The starting design was a 90-residue minibinder that sat against a largely helical face of FlgC, a flagellar basal-body rod protein from Gammaproteobacteria. All structures and binding effects described here were computed, and none were measured.

Target sequence: MSLNQIFSIAGSSATAQTIRLNAVASNLANAGSAGSTPEEAYQALKPVFTVFQDNPGPAGPLSNASVQVKVSDIQRITATNEQRQYEPDHPNADEDGYVFYPKVNLVSEMADMMSASRSYQTSIEIMTTAKKMQQRLLTLGQ

Starting binder sequence: DFKGFDMAGQRERFRELMKDPVVRRIFNKYKRRLRNVIEAVRRGILTDPNEINRRLFFVFRDLKRELKAQGLSIVDVILLFYFIVLEVNS

The binder's helix 4 lay across target L21, A25, L28, A29, M110, M113 and M114. Helix 3 covered target L28 and the stretch around L106, while F2, F5 and M7 in the binder's opening loop rested along the target helix running from T18 to S26. Each trial edited the parent, meaning the best design up to that point.

Trial 1 made M7W and L56N. Binder M7 had touched target T18, L21 and Y120, and binder L56 had covered target L106, V107 and M110. The pair was predicted to hurt binding and was dropped. The tryptophan hydrogen-bonded to target N22 but left Y120, the asparagine kept only target L106, and binder F5 and Y82 came away from target L21. Reduced hydrophobic coverage probably outweighed the new bond.

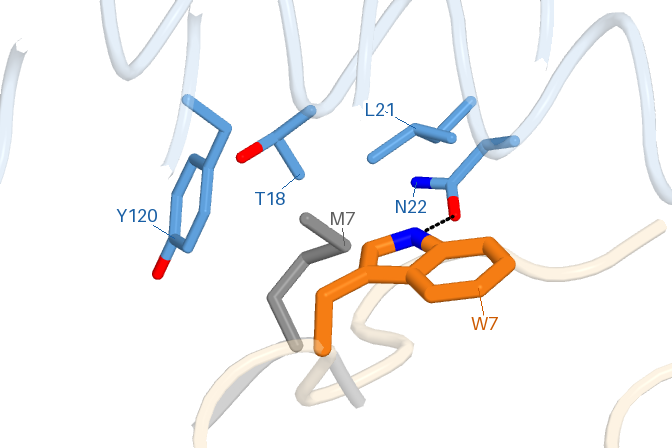
M7W beside target T18, L21, N22 and Y120, with the old side chain gray, the new one orange and target residues blue. Here and below, any dashes link polar atoms that lie close in one sampled model; only those that persist from model to model count as bonds in the text.

Trial 2 combined F5L with Y82L. Both rings had rested on target L21, and the tyrosine had also met target M113 and hydrogen-bonded to S117. The predicted affinity roughly equalled that of the parent, which stayed in place. Binder L5 made no lasting contact, while binder L82 touched target M113 and S117 without the bond. This suggested that neither ring was essential.

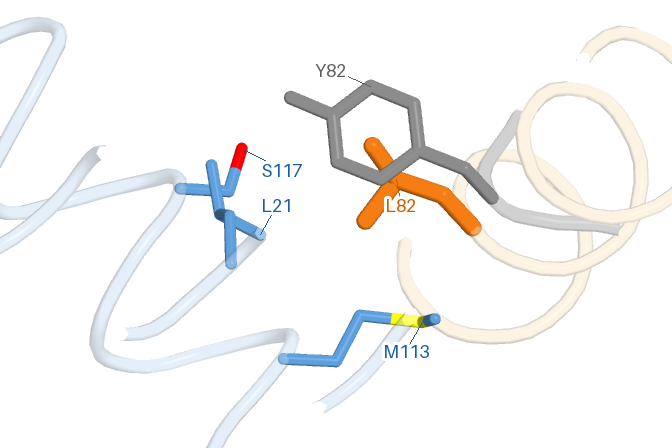
Y82L with target L21, M113 and S117.

Trial 3 paired F5L, at the contact with target L21, with I52W, where the isoleucine had just grazed target V107. For this variant, predicted binding deteriorated sharply, and it was discarded. It could not be placed reliably on the target, so no contacts explained the loss. A bulky tryptophan may have crowded the edge of the site.

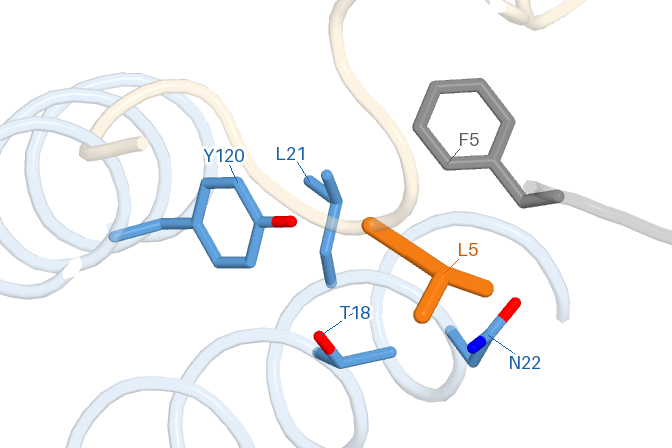
F5L laid onto the parent's pose, near target T18, L21, N22 and Y120.

Trial 4 introduced N53D and K64E in helix 3. Binder N53 had leaned on target N105 and hydrogen-bonded to the backbone of L106, while binder K64 had brushed target A29. The computed outcome was a greatly destabilized complex with no dependable arrangement, and neither edit was kept. Aspartate lacks the hydrogen-bond donor of asparagine's side chain, which may have mattered, as may the added negative charge.

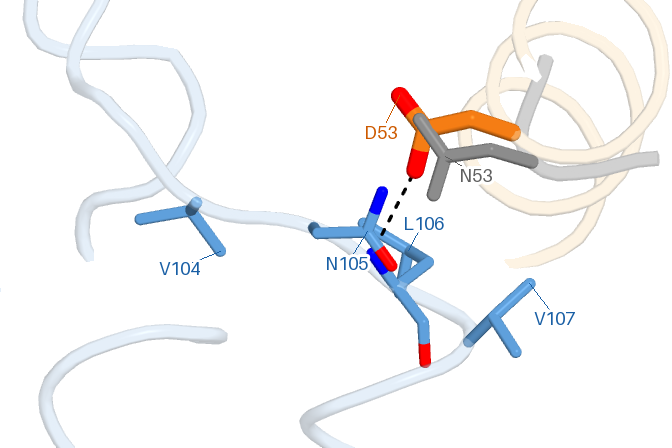
N53D beside target V104, N105, L106 and V107.

Trial 5 brought M7S and R11S. The methionine had spanned target T18, L21 and Y120, whereas the arginine in helix 1 had no regular partner on the target. The edits hurt modelled binding and were set aside. Binder S7 reached only target Y120, binder S11 stayed off the interface, and binder F2 lost target S26. Serine was probably too short and polar to fill the methionine's place.

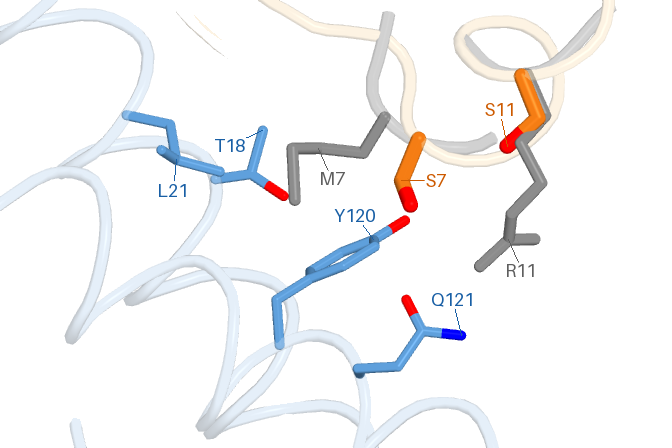
M7S and R11S with target T18, L21, Y120 and Q121.

Trial 6 joined F5L to N53Q, changing the ring on target L21 and the amide at target N105 and L106. The expected affinity trailed that of the parent, which was retained. Binder L5 only skimmed target N22. Binder Q53 touched target N105 and L106 and bonded to the backbone of V104 and L106, and binder L86 gained target S117. Extra hydrogen bonding thus did not ensure a better prediction, and the contacts left the cause unclear.

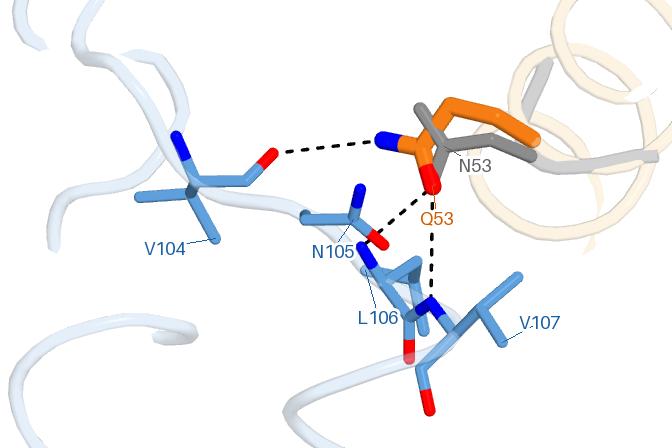
N53Q beside target V104, N105, L106 and V107.

Trial 7 made D1S and Y82L. The terminal aspartate had no stable contact, while the tyrosine had touched target L21 and M113 and bonded to S117. For this variant, predicted binding improved, and it became the parent. Binder S1 remained free, and binder L82 touched only target M113. The contacts did not explain the gain. Since Y82L had been about neutral alongside F5L, the accompanying edit seemed to matter.

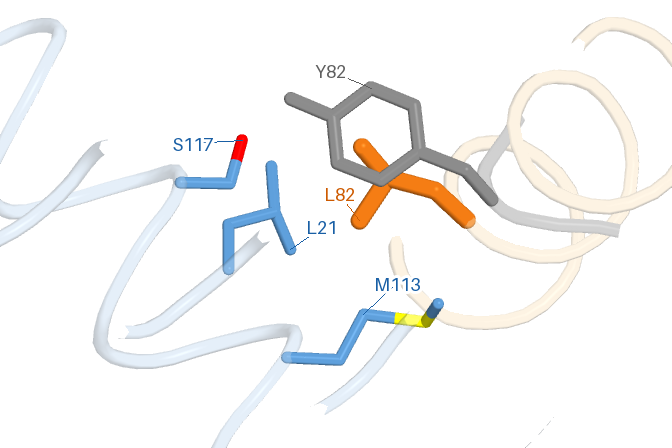
Y82L with target L21, M113 and S117.

Trial 8 tested G4S and F60I. The loop glycine had lightly touched target N22, and the phenylalanine had lain against target L28. The modelled outcome was a much less stable complex without a trustworthy pose, so the parent stood. Serine may have restricted the loop, or the shorter, branched isoleucine may have covered target L28 poorly.

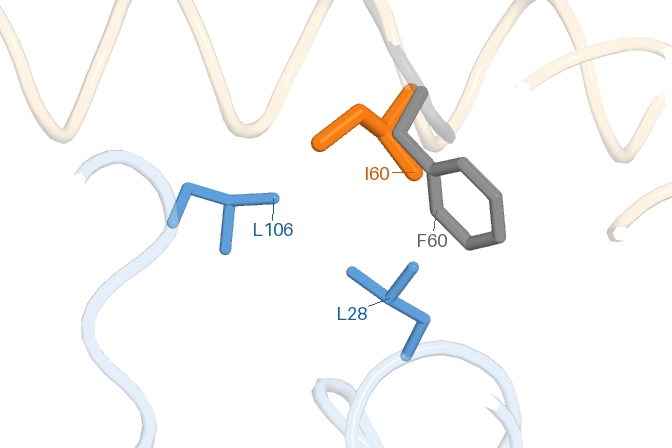
F60I laid onto the parent's pose, near target L28 and L106.

Trial 9 turned to helix 4 with I78A and N89Y. The isoleucine had covered target A25 and A29, and the asparagine had met target M114. The pair was predicted to hurt binding badly and was rejected. No reliable placement emerged. Small target alanines leave room for a larger partner, so I78A plausibly opened a gap, though the tyrosine could also have contributed.

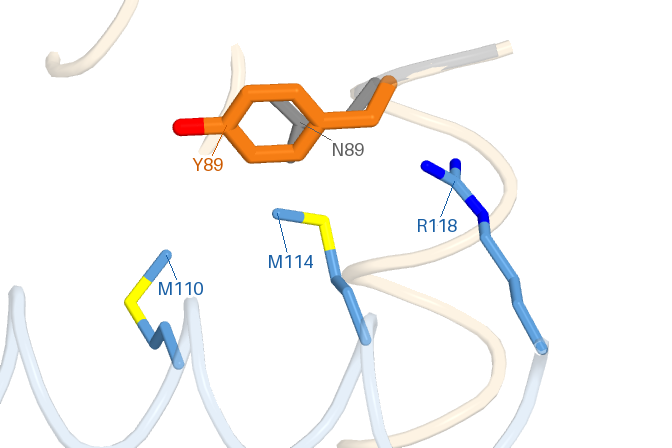
N89Y laid onto the parent's pose, near target M110, M114 and R118.

Trial 10 combined R15E, at a helix 1 position with no persistent contact, and F60Y, at the ring on target L28. The predicted affinity exceeded the parent's, and both edits were carried forward. The tyrosine stayed against target L28 and added a hydrogen bond to its backbone. Binder F5 gained target A25, and binder I78 gained target L28. The hydroxyl probably anchored a ring that already fitted, although a charge effect from binder E15, still out of contact, could not be excluded.

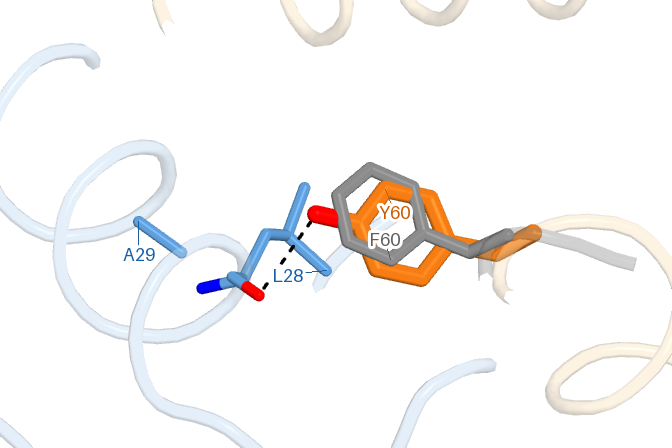
F60Y beside target L28 and A29.

Trial 11 made Y60L and V85Y. The tyrosine had touched and bonded to target L28, and the valine had sat against target M110 and M114. For this variant, computed binding deteriorated greatly, and it was dropped. Binder L60 kept target L28 but lost the bond, and binder Y85 added target M113. Helix 3 gained contacts with target A29, G32 and L106, but binder F5 lost target A25 and binder F81 lost target L106. The missing anchor and added bulk may have shifted the binder into a poorer fit.

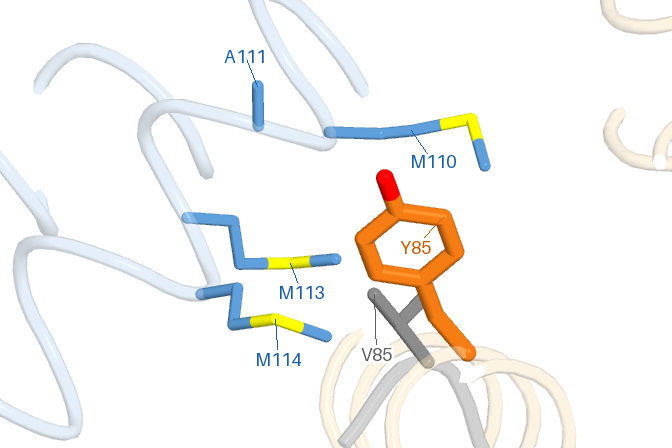
V85Y among target M110, A111, M113 and M114.

Trial 12 paired F5L with Q10L. The phenylalanine by then lay on target L21 and A25, and the glutamine had grazed target L21 and S117. The predicted outcome was a more stable complex, which became the parent. Binder L5 kept the ring's contacts, and its backbone bonded to target N22. Binder F2 gained target A29, while binder L10 made no consistent contact. The loop may have settled more snugly, but earlier pairs containing F5L had brought no gain, so Q10L or the inherited edits probably mattered.

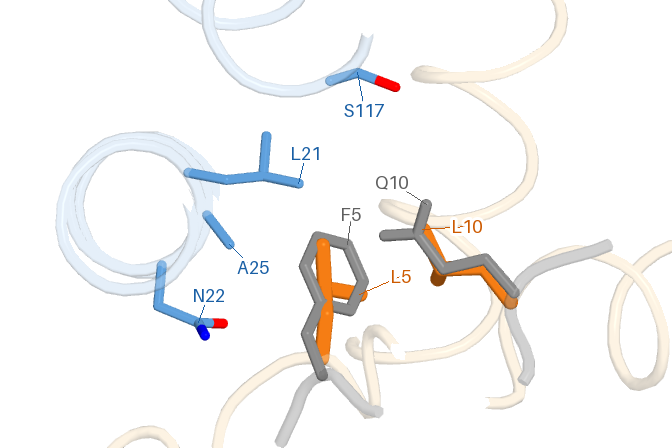
F5L and Q10L with target L21, N22, A25 and S117.

Trial 13 brought M7Y and V85M. The methionine had touched target T18, L21 and Y120, and the valine target M110 and M114. The edits severely hurt predicted binding, gave no credible pose and were discarded. Both added bulk where a larger residue had already featured in a losing pair, which hinted at limited room.

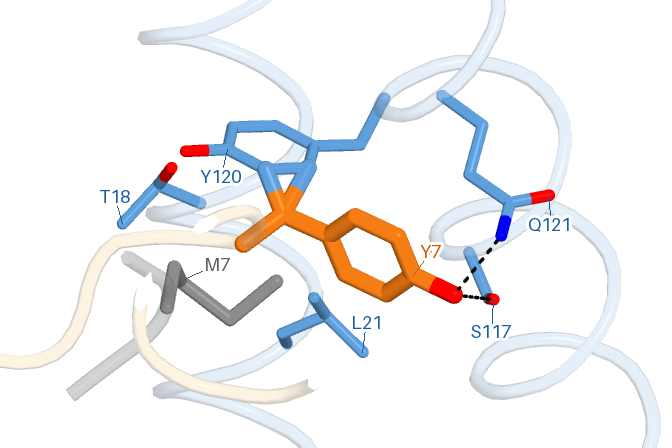
M7Y near target T18, L21, S117, Y120 and Q121.

Trial 14 combined N53L with V85Y, replacing the amide bonded to the target L106 backbone and the valine on target M110 and M114. The modelled affinity fell far below the parent's, and the variant was not kept. Its position on the target was uncertain. Leucine's side chain could not supply the hydrogen bond, and the tyrosine may have crowded the target methionines.

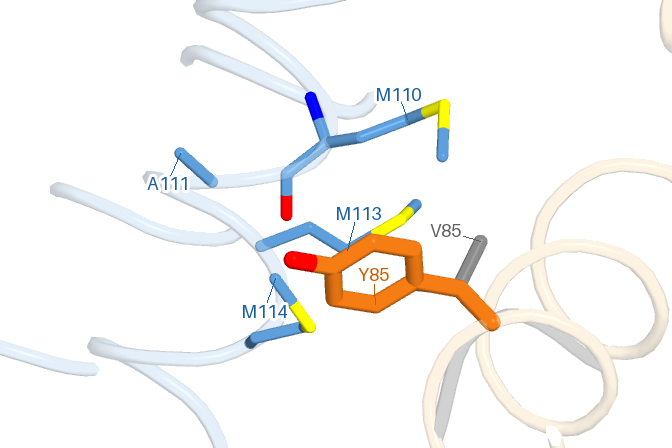
V85Y laid onto the parent's pose, among target M110, A111, M113 and M114.

Trial 15 made N53V and L56Q. The asparagine had bonded to target L106, and the leucine had covered target L106, V107 and M110. For this variant, expected binding deteriorated steeply, leaving the parent unchanged. No convincing complex was found. The pair probably mismatched both sites, offering a hydrocarbon to polar backbone and an amide to a greasy patch.

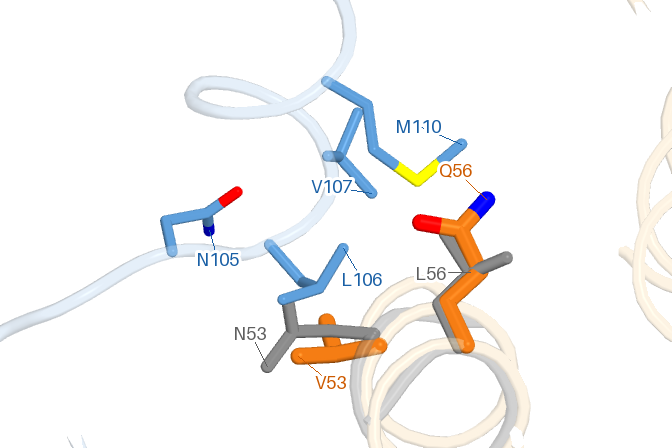
L56Q and N53V laid onto the parent's pose, beside target N105, L106, V107 and M110.

Trial 16 restored the original phenylalanines through L5F and Y60F. The leucine had touched target L21 and A25 and bonded through its backbone to N22, while the tyrosine had touched and bonded to target L28. The computed outcome was a less stable complex, and the edits were dropped. Binder F5 kept all the leucine's contacts, but binder F60 touched target L28 without the bond. Binder I78 lost target L28, and binder L86 lost target S117. This pointed to the hydroxyl, without isolating it.

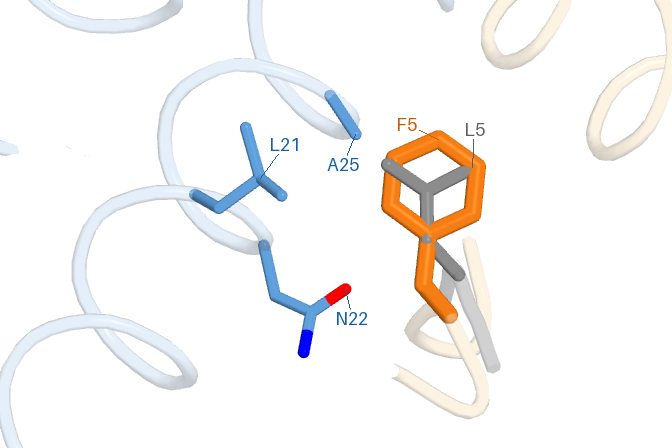
L5F with target L21, N22 and A25.

Trial 17 tested I52M and N53I. The isoleucine had just reached target V107, and the asparagine had bonded to the target L106 backbone. The pair was predicted to hurt binding greatly and was rejected. With no reliable pose to inspect, losing the hydrogen-bonding amide was only a likely explanation.

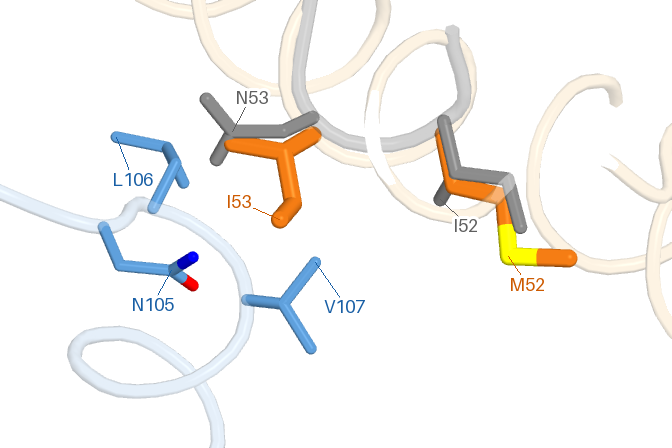
N53I and I52M laid onto the parent's pose, near target N105, L106 and V107.

The best design came from trial 12. It carried D1S, F5L, Q10L, R15E, F60Y and Y82L, had a confidently modelled interface, and was predicted to bind far better than the start.

Final binder sequence: SFKGLDMAGLRERFEELMKDPVVRRIFNKYKRRLRNVIEAVRRGILTDPNEINRRLFFVYRDLKRELKAQGLSIVDVILLFLFIVLEVNS

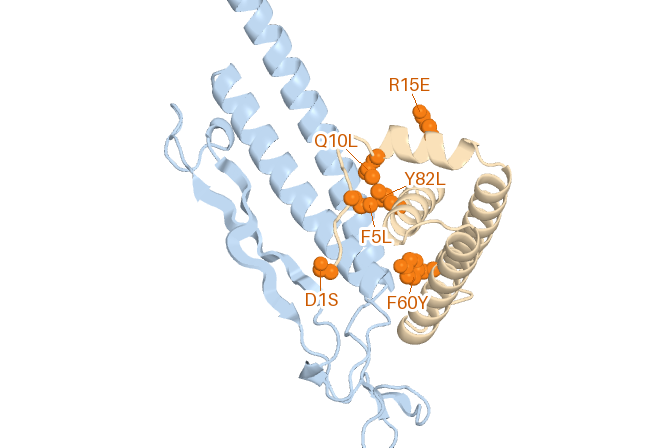
The final complex, with the target pale blue, the binder pale orange and side chains that differ from the start as orange spheres.

Because edits always came in pairs, the preferences of single positions remained inferences. The predictions favored a broad hydrophobic face, with binder L56 and F57 around target L106, binder I74 and I78 over target A29, and binder F81 bridging target L28, L106, M110 and M113. Binder L34, L82, V85 and L86 supplied aliphatic side chains against the target methionines. In the binder's loop, F2, leucine or phenylalanine at 5, and a flexible methionine at 7 covered the target helix around L21 and A25.

The predictions also favored polar groups that could reach the target backbone, namely asparagine at binder 53 for target L106 and tyrosine at binder 60 for target L28. They disfavored variants that replaced binder N53 or M7, put a polar residue at 56 or an aliphatic one at 60, shrank 78, or enlarged 85.